The target is a bacterial acylphosphatase, a small enzyme that hydrolyses acyl phosphates. Its binding site spans a loop and the helix that follows, a nearby strand and the end of the chain, mixing aromatic side chains with positive charges. The binder is a 115-residue nanobody.

Target sequence: MPSIKRIHLIIHGIVQGVNFRFSTRQKALSLGLKGWVRNKKDGSVEAVAEGSEEAISEFIKWCNIGPEMANVTKVQIKEVTASSMLGKFSIEF

Starting nanobody: EVQLVESGGGLVQTGDSLRLSCAASGSTSGIDAWAWFRQAPGKQRELVARVIIDGDTKYADFAKVRFTISRDTAKQTVYLQMSSLRPEDTAVYYCAVLIFDQQYWGQGTQVTVSS

Here is the predicted structure of the unmutated complex.
């Protein structure tokens, strides 16, 4: 039986202005994940990702590294209950 | 520095169509996404539509049927084709782009739809 997992991430560091949202979407799409990514006012990046446990594990690994110009210092992760449907992984303005 | 100039706004009547343009100039390399926002008097600025460099689009619910976002990459220009305009669409329409995940804004163009 497929196990669908949804996680909420807050990514800290030098993570805005470094192509993070676009790169995150590219990675999420490659893994077949649904969800979204946005910049928060405090300088962090927020994301929600949903998919298989394996894809989520790979996504978390990537988020701890980020794109070449980023310097990720902390990733806060919480598994969340799916109460609404998510679409194709999107960038939020 | 990138500069964004919106044009094509004006006064139109209910049911009319209108095409907004946003020309990007200056430091335009690295644009990852293009968007249109609008702000009606007394309301918060809201997304109308956006397109990402790979072609993926997103529309606000009010825009999904009546509006189309598109790009001309040779001209560094993004468009918003608006059809079946209603008085509720009256707003200042703003162009925005993402460059390396930073947001840049135009000055806006007024669209007024009379009944």
């Amino acid at each position: 039986m497929p196990s669908i997992k949804r996680i909420h991430l807050i990514i800290h560091g030098i993570v805005q202005g470094v192509n993070f949202r676009f790169s995150t979407r590219q990675k999420a799409l490659s893994l077949g994940l649904k969800g979204w990514v946005r910049n928060k006012k405090d300088g962090s990046v927020e994301a929600v990702a949903e998919g298989s446990e394996e894809a989520i594990s790979e996504f978390i690994k990537w988020c701890n590294i980020g794109p070449e110009m980023a310097n990720v210092t902390k990733v806060q992760i919480k598994e969340v209950t799916a109460s609404s449907m998510l679409g194709k992984f999107s960038i939020e303005f | 520095e990138v500069q964004l100039v919106e044009s094509g706004g004006g006064l139109v009547q209910t049911g009319d169509s209108l095409r907004l343009s946003c020309a990007a100039s200056g430091s335009t390399s690295g644009i990852d996404a293009w968007a249109w926002f609008r702000q009606a008097p007394g309301k918060q600025r809201e997304l109308v539509a956006r397109v990402i460099i790979d072609g993926d689009t997103k529309y606000a619910d009010f825009a999904k049927v009546r509006f189309t976002i598109s790009r001309d990459t040779a001209k560094q220009t993004v468009y918003l084709q608006m059809s079946s305009l209603r008085p509720e669409d009256t707003a200042v329409y703003y162009c925005a782009v993402l460059i390396f995940d930073q947001q840049y804004w135009g000055q806006g163009t007024q669209v007024t739809v009379s009944s």

Residues are numbered sequentially along each chain, without an antibody numbering scheme. All structures and binding effects here are model predictions, so experiments might show something different.

At the start, binder A33, A35, F37, R50, L98 and Q103 gather around the target's final residue, F93. Binder D32 and I53 touch target F22, while binder D54, D56, K58 and D101 form salt bridges. Each round is compared with the parent, the best design up to that point.

## Round 1: position 103

What does Q103D mean for binding?

Prediction: Improvement.

In CDR3, Q103 rests against target F93, whereas D103 forms a salt bridge with target R21. Placing a negative charge beside that arginine probably explains the gain. Binder L98 also reaches target I91 and binder D101 hydrogen-bonds to the backbone of target G17, while binder R50 loses its packing against F93. This variant becomes the parent.

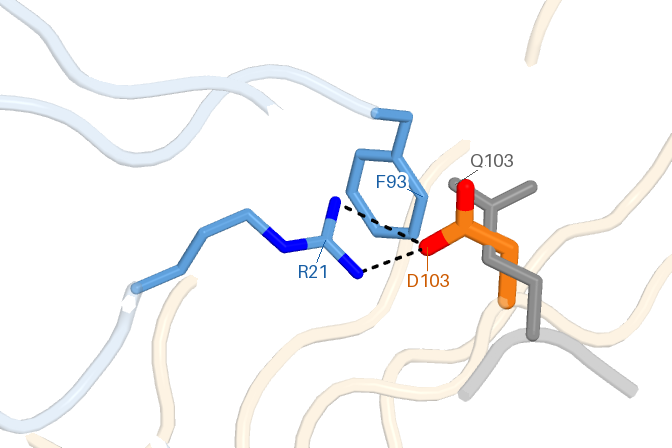
Q103D near target R21 and F93, with the old side chain in gray, the new one in orange and target residues in blue. The close-ups each come from a single predicted structure, whose polar contacts are dashed; only those that persist from model to model count as bonds in the text.

## Round 2: position 50

What does R50Q do to binding?

Prediction: It strengthens binding.

R50, in CDR2, only grazes target S90, I91 and F93. The shorter, neutral Q50 hydrogen-bonds to the backbone of I91. Exchanging a loosely engaged charge for a well-placed amide plausibly suits this stretch of strand. R50Q is carried forward.

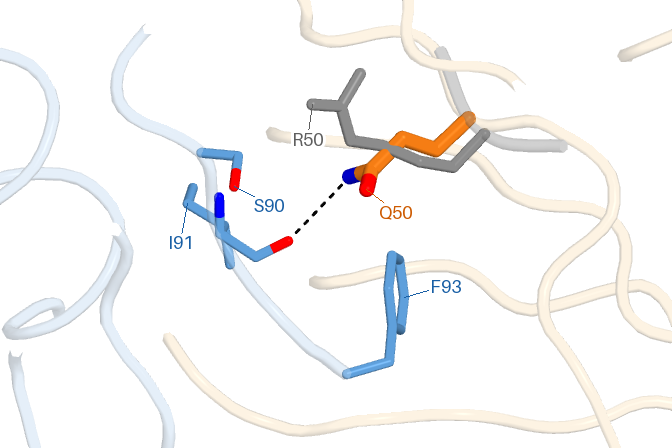
R50Q beside target S90, I91 and F93.

## Round 3: position 52

Could I52T boost the binder's affinity?

Prediction: No, it likely reduces it.

I52, in CDR2, lies against target R25. With the smaller, polar threonine, the binder shifts and T52 meets target S90 instead. Binder Q50 trades its bond to target I91 for bonds to E92 and F93, and binder D32 and I53 both leave target F22. The cost may come from this rearrangement more than from threonine itself. The parent stays.

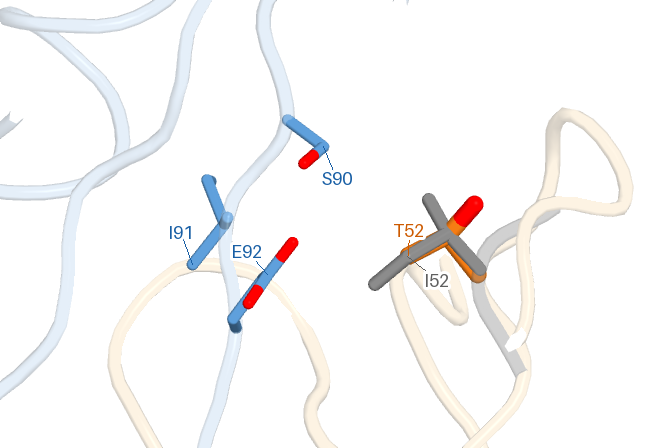
I52T with target S90, I91 and E92, the old binder laid onto the new pose.

## Round 4: position 34

How does W34I affect the favourability of binding?

Prediction: It goes down.

Both tryptophan and isoleucine at this CDR1 position barely reach target F93, so the contacts do not explain the decline. The large ring may support the nanobody's own structure. W34 is retained.

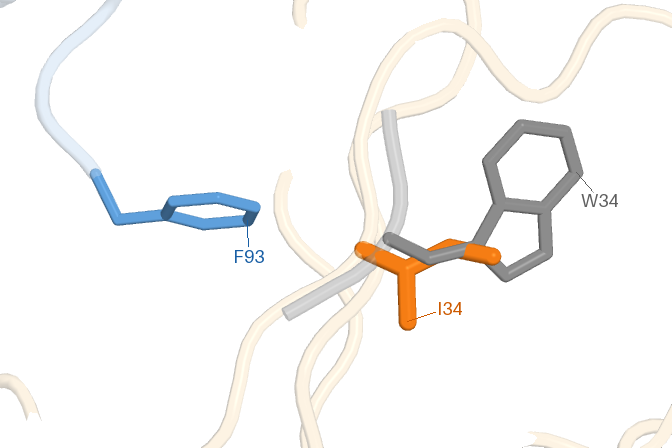
W34I near target F93.

## Round 5: position 35

Does the A35S variant hold onto the target as well as the parent?

Prediction: No, it holds on far less well.

The methyl group of A35, in CDR1, sits against target F93. With serine, no reliable bound arrangement emerges. A hydroxyl adds both bulk and polarity, which a snug, nonpolar spot beside the ring may not accept. A35 is kept.

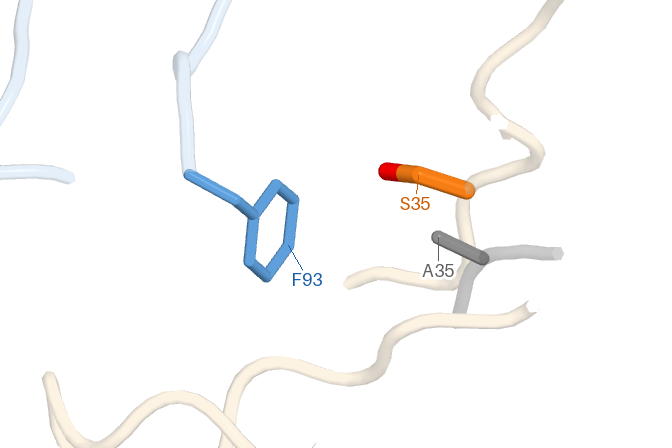
A35S beside target F93.

## Round 6: positions 33 and 101

Is A33L/D101E bad news for binding?

Prediction: Yes, binding suffers badly.

A33, in CDR1, touches target F93. D101, in CDR3, nestles against target G17 and N19, bonds to the G17 backbone and pairs with the charge of R21. The variant cannot be placed on the target with confidence. Leucine could crowd F93, or the longer glutamate could overshoot its partners, but the two effects cannot be separated. Neither change is kept.

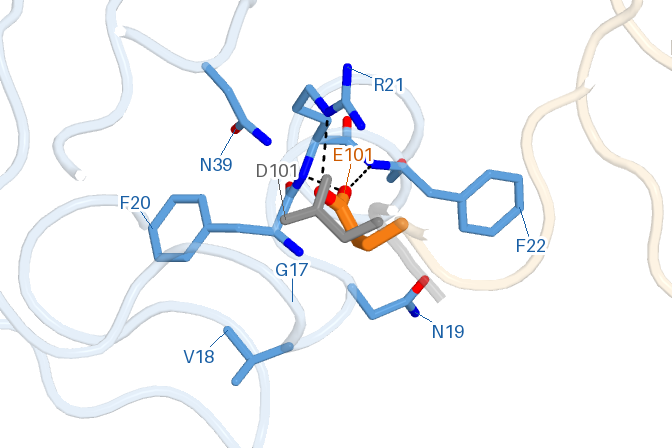
D101E with the target segment G17 to F22 and target N39.

## Round 7: positions 58 and 98

What verdict describes the effect of K58F/L98I on binding?

Prediction: Improvement.

In CDR2, K58 only brushes target S90, while F58 lies across K88, F89 and S90. In CDR3, I98 keeps leucine's contact with target F93 but touches R21 in place of I91. Binder Q50 also settles against F93 and binder D101 bonds to target N39, although binder A33 loses F93.

The ring's broader coverage is a plausible source of the gain, but neither change is tested alone. Both enter the parent.

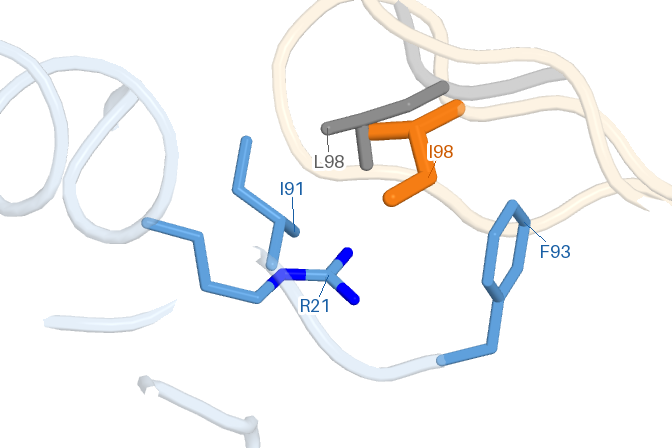
L98I among target R21, I91 and F93.

## Round 8: position 54

What happens to binding with D54N?

Prediction: It weakens sharply.

D54, in CDR2, forms a salt bridge with R25 on the target helix. Asparagine is almost the same size but uncharged, and the variant has no dependable pose. This suggests that the negative charge itself matters here. D54 stays.

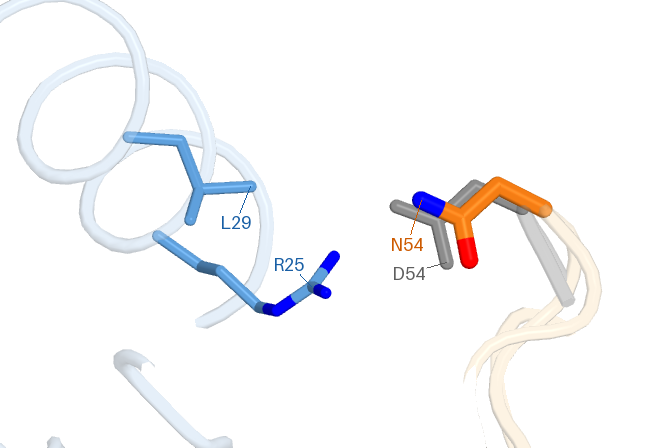
D54N near target R25 and L29, the variant laid onto the earlier design's pose.

## Round 9: position 100

Could F100N raise affinity for the target?

Prediction: No, it likely stays about level.

Either side chain at this CDR3 position only skims target G17, so the ring seems to add little. Next door, binder D101 gains hydrogen bonds to the backbone of target N19 and F20 and loses its bond to N39. The parent is unchanged.

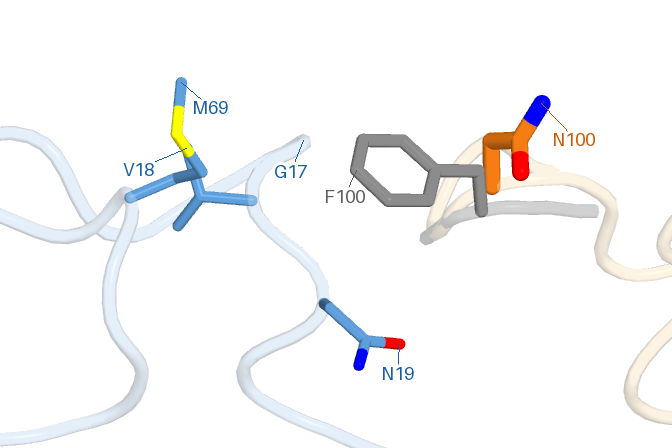
F100N near target G17, V18, N19 and M69.

## Round 10: position 52

How is the favourability of binding affected by I52T in the current parent?

Prediction: It is essentially unaffected.

This time T52 stays against target R25, as isoleucine does, and binder A33 regains target F93. The parent has acquired K58F/L98I since round 3, which may help hold the pose. The same change can evidently fare differently in different surroundings. With no clear gain, it is not adopted.

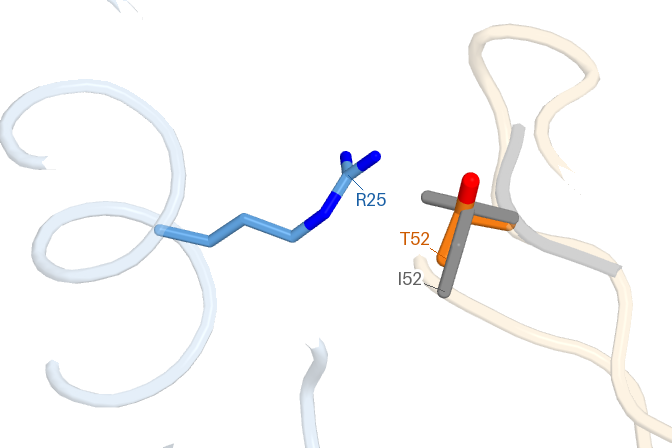
I52T against target R25.

## Round 11: positions 32, 58, 98 and 101

Does D32K/F58P/I98F/D101L grip the target as well as the parent does?

Prediction: No, its grip is far weaker.

In the parent, D32 touches target F22, F58 covers target K88 to S90, I98 meets target R21 and F93, and D101 ties into the target loop and R21. The variant yields no trustworthy complex.

Lysine brings positive charge toward a positive site, proline removes a ring and constrains the backbone, phenylalanine adds bulk, and leucine cannot form a salt bridge. Any of these could contribute, and all are discarded.

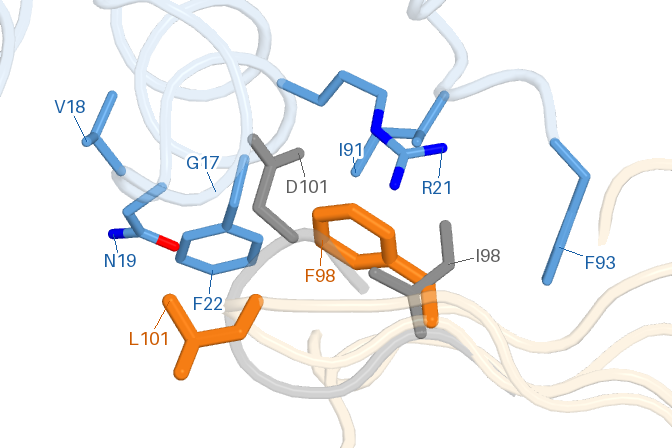
D101L and I98F with target G17, N19, R21 and F93 among the residues drawn, the variant laid onto the earlier design's pose.

## Round 12: position 100

Does F100G spell trouble for binding?

Prediction: No, it is roughly neutral.

Glycine, like phenylalanine, makes only glancing contact with target G17, and binder D101 loses its bond to target N39. Together with round 9, this suggests that the interface depends little on the side chain at 100. The parent stays.

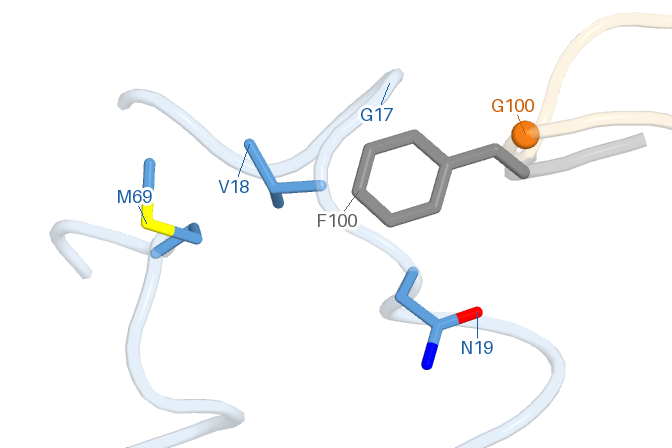
F100G near target G17, V18, N19 and M69.

## Round 13: positions 52 and 101

In brief, what does I52V/D101N mean for binding?

Prediction: A steep decline.

V52 keeps contact with target R25 and adds F22. N101 hydrogen-bonds to target V15, V18, R21 and N39, but has no charge to pair with R21. Losing that salt bridge is the likelier cause, though valine's share is not isolated. A rich hydrogen-bond network does not guarantee better predicted binding. Both changes are dropped.

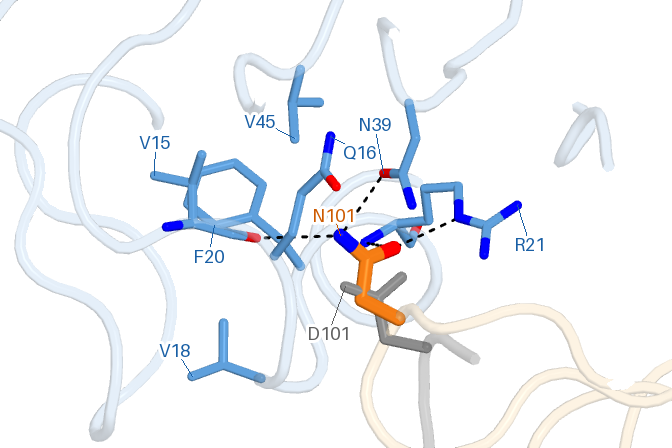
D101N among target residues including V15, V18, F20, R21 and N39.

## Round 14: position 103

What does D103E do to binding?

Prediction: It weakens binding.

E103 keeps both the salt bridge to target R21 and the contact with target F93 that D103 makes. Binder I98, however, loses R21, while binder A33 regains F93. Since the charge is the same, the longer, more flexible side chain may simply fit less well. D103 remains.

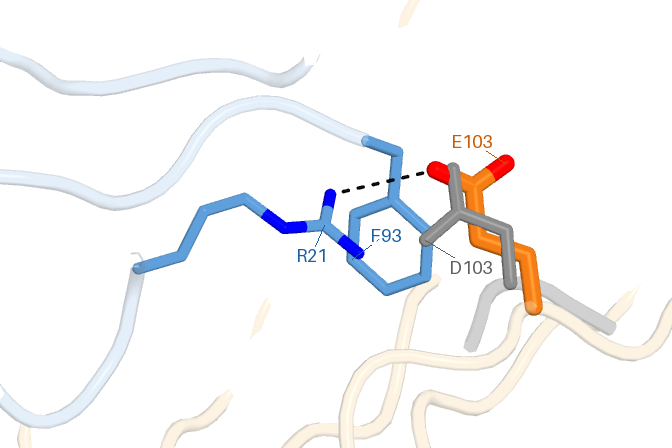
D103E with target R21 and F93.

## Round 15: positions 53, 56, 100 and 103

Could I53F/D56H/F100I/D103N tighten binding?

Prediction: No, it likely reduces binding greatly.

In the parent's CDR2, I53 rests on target F22 and D56 pairs with target R25 and K88. In CDR3, F100 hardly touches the target and D103 pairs with target R21. No convincing pose is found for the variant. Removing negative charge at both 56 and 103 is a reasonable suspect, although the added bulk at 53 could also matter. None of the changes is kept.

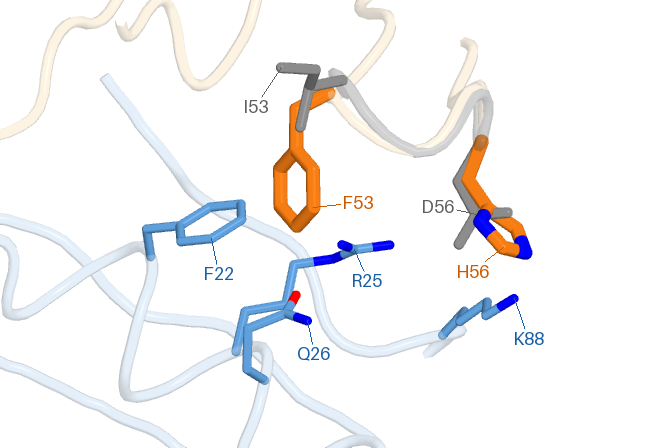
D56H and I53F with target F22, R25, Q26 and K88, the variant laid onto the earlier design's pose.

## Round 16: positions 32, 52, 99 and 100

How does D32N/I52T/I99L/F100N affect the favourability of binding?

Prediction: It goes up.

The changed residues keep their roles: N32 touches target F22, T52 touches target R25, L99 has no lasting target contact and N100 skims target G17. Binder A33 regains target F93, and binder D101 exchanges its bond to target N39 for bonds to the N19 and F20 backbone.

Those shifts also appear with I52T or F100N alone, each about neutral, so they do not readily explain the gain. No single change can take the credit, and all four join the parent.

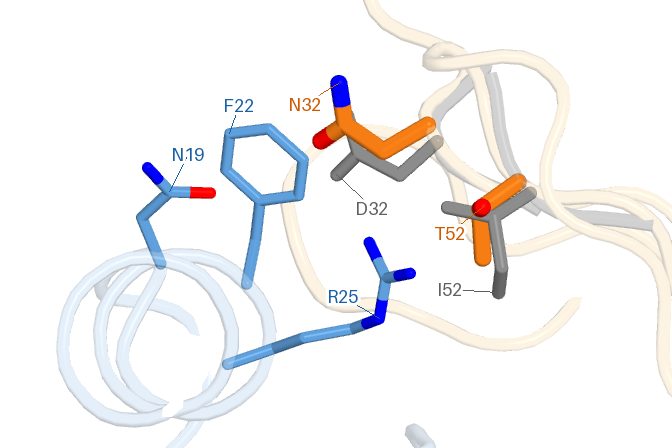
D32N and I52T near target N19, F22 and R25.

## Round 17: position 58

Does the F58M variant hold on as well as the parent?

Prediction: No, it holds on less well.

F58 spans target K88, F89 and S90, whereas M58 reaches only S90. Binder D56 also loses its packing against K88 and binder D101 its bond to target F20, although binder T52 gains a hydrogen bond to target R25. A flat ring probably covers this patch better than a flexible chain. F58 stays.

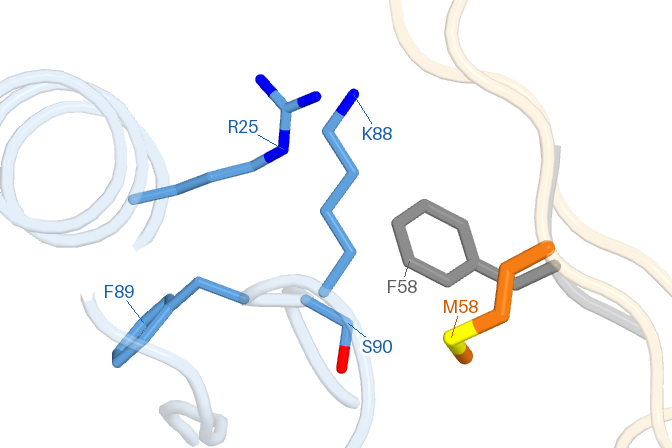
F58M with target R25, K88, F89 and S90.

## The resulting design

The best design overall comes from round 16 and differs from the start by D32N/R50Q/I52T/K58F/L98I/I99L/F100N/Q103D. Its interface is modelled with confidence, and it is predicted to bind far better than the starting nanobody.

Final nanobody: EVQLVESGGGLVQTGDSLRLSCAASGSTSGINAWAWFRQAPGKQRELVAQVTIDGDTFYADFAKVRFTISRDTAKQTVYLQMSSLRPEDTAVYYCAVILNDQDYWGQGTQVTVSS

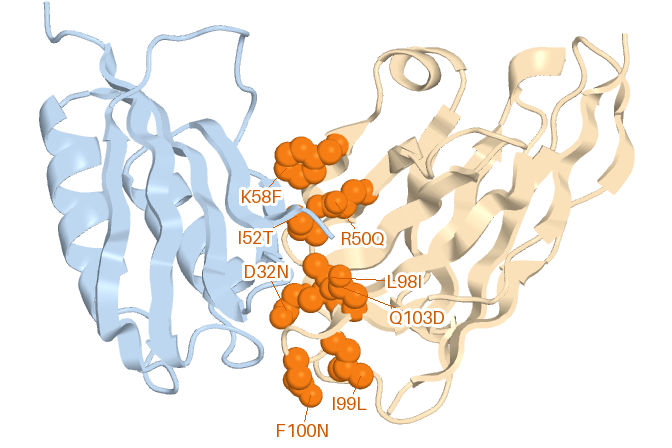
The whole final complex, with the target in pale blue, the binder in pale orange and side chains that differ from the start as orange spheres.

## What the target wants

The predictions favor negative charges facing the target's basic residues: binder D54 at R25, D56 at R25 and K88, and D101 and D103 at R21. Single changes support the charge at 54 and the short aspartate at 103. The case for 56 and 101 rests on contacts and combined changes.

They also favor a close, largely nonpolar cradle for target F93, built from binder A33, A35, F37, A96, I98 and W105. Alongside it, a neutral amide at binder position 50 bonds to the target backbone, and an aromatic ring at 58 covers target K88 to S90. Binder N32 and I53 meet target F22. Position 100 tolerates very different side chains, while the effect of threonine at 52 depends on the rest of the binder.

The predictions argue against neutralising the salt-bridging aspartates, lengthening the side chain at 103, adding a hydroxyl at 35, or trading the rings at 34 and 58 for aliphatic chains, even though W34 scarcely touches the target.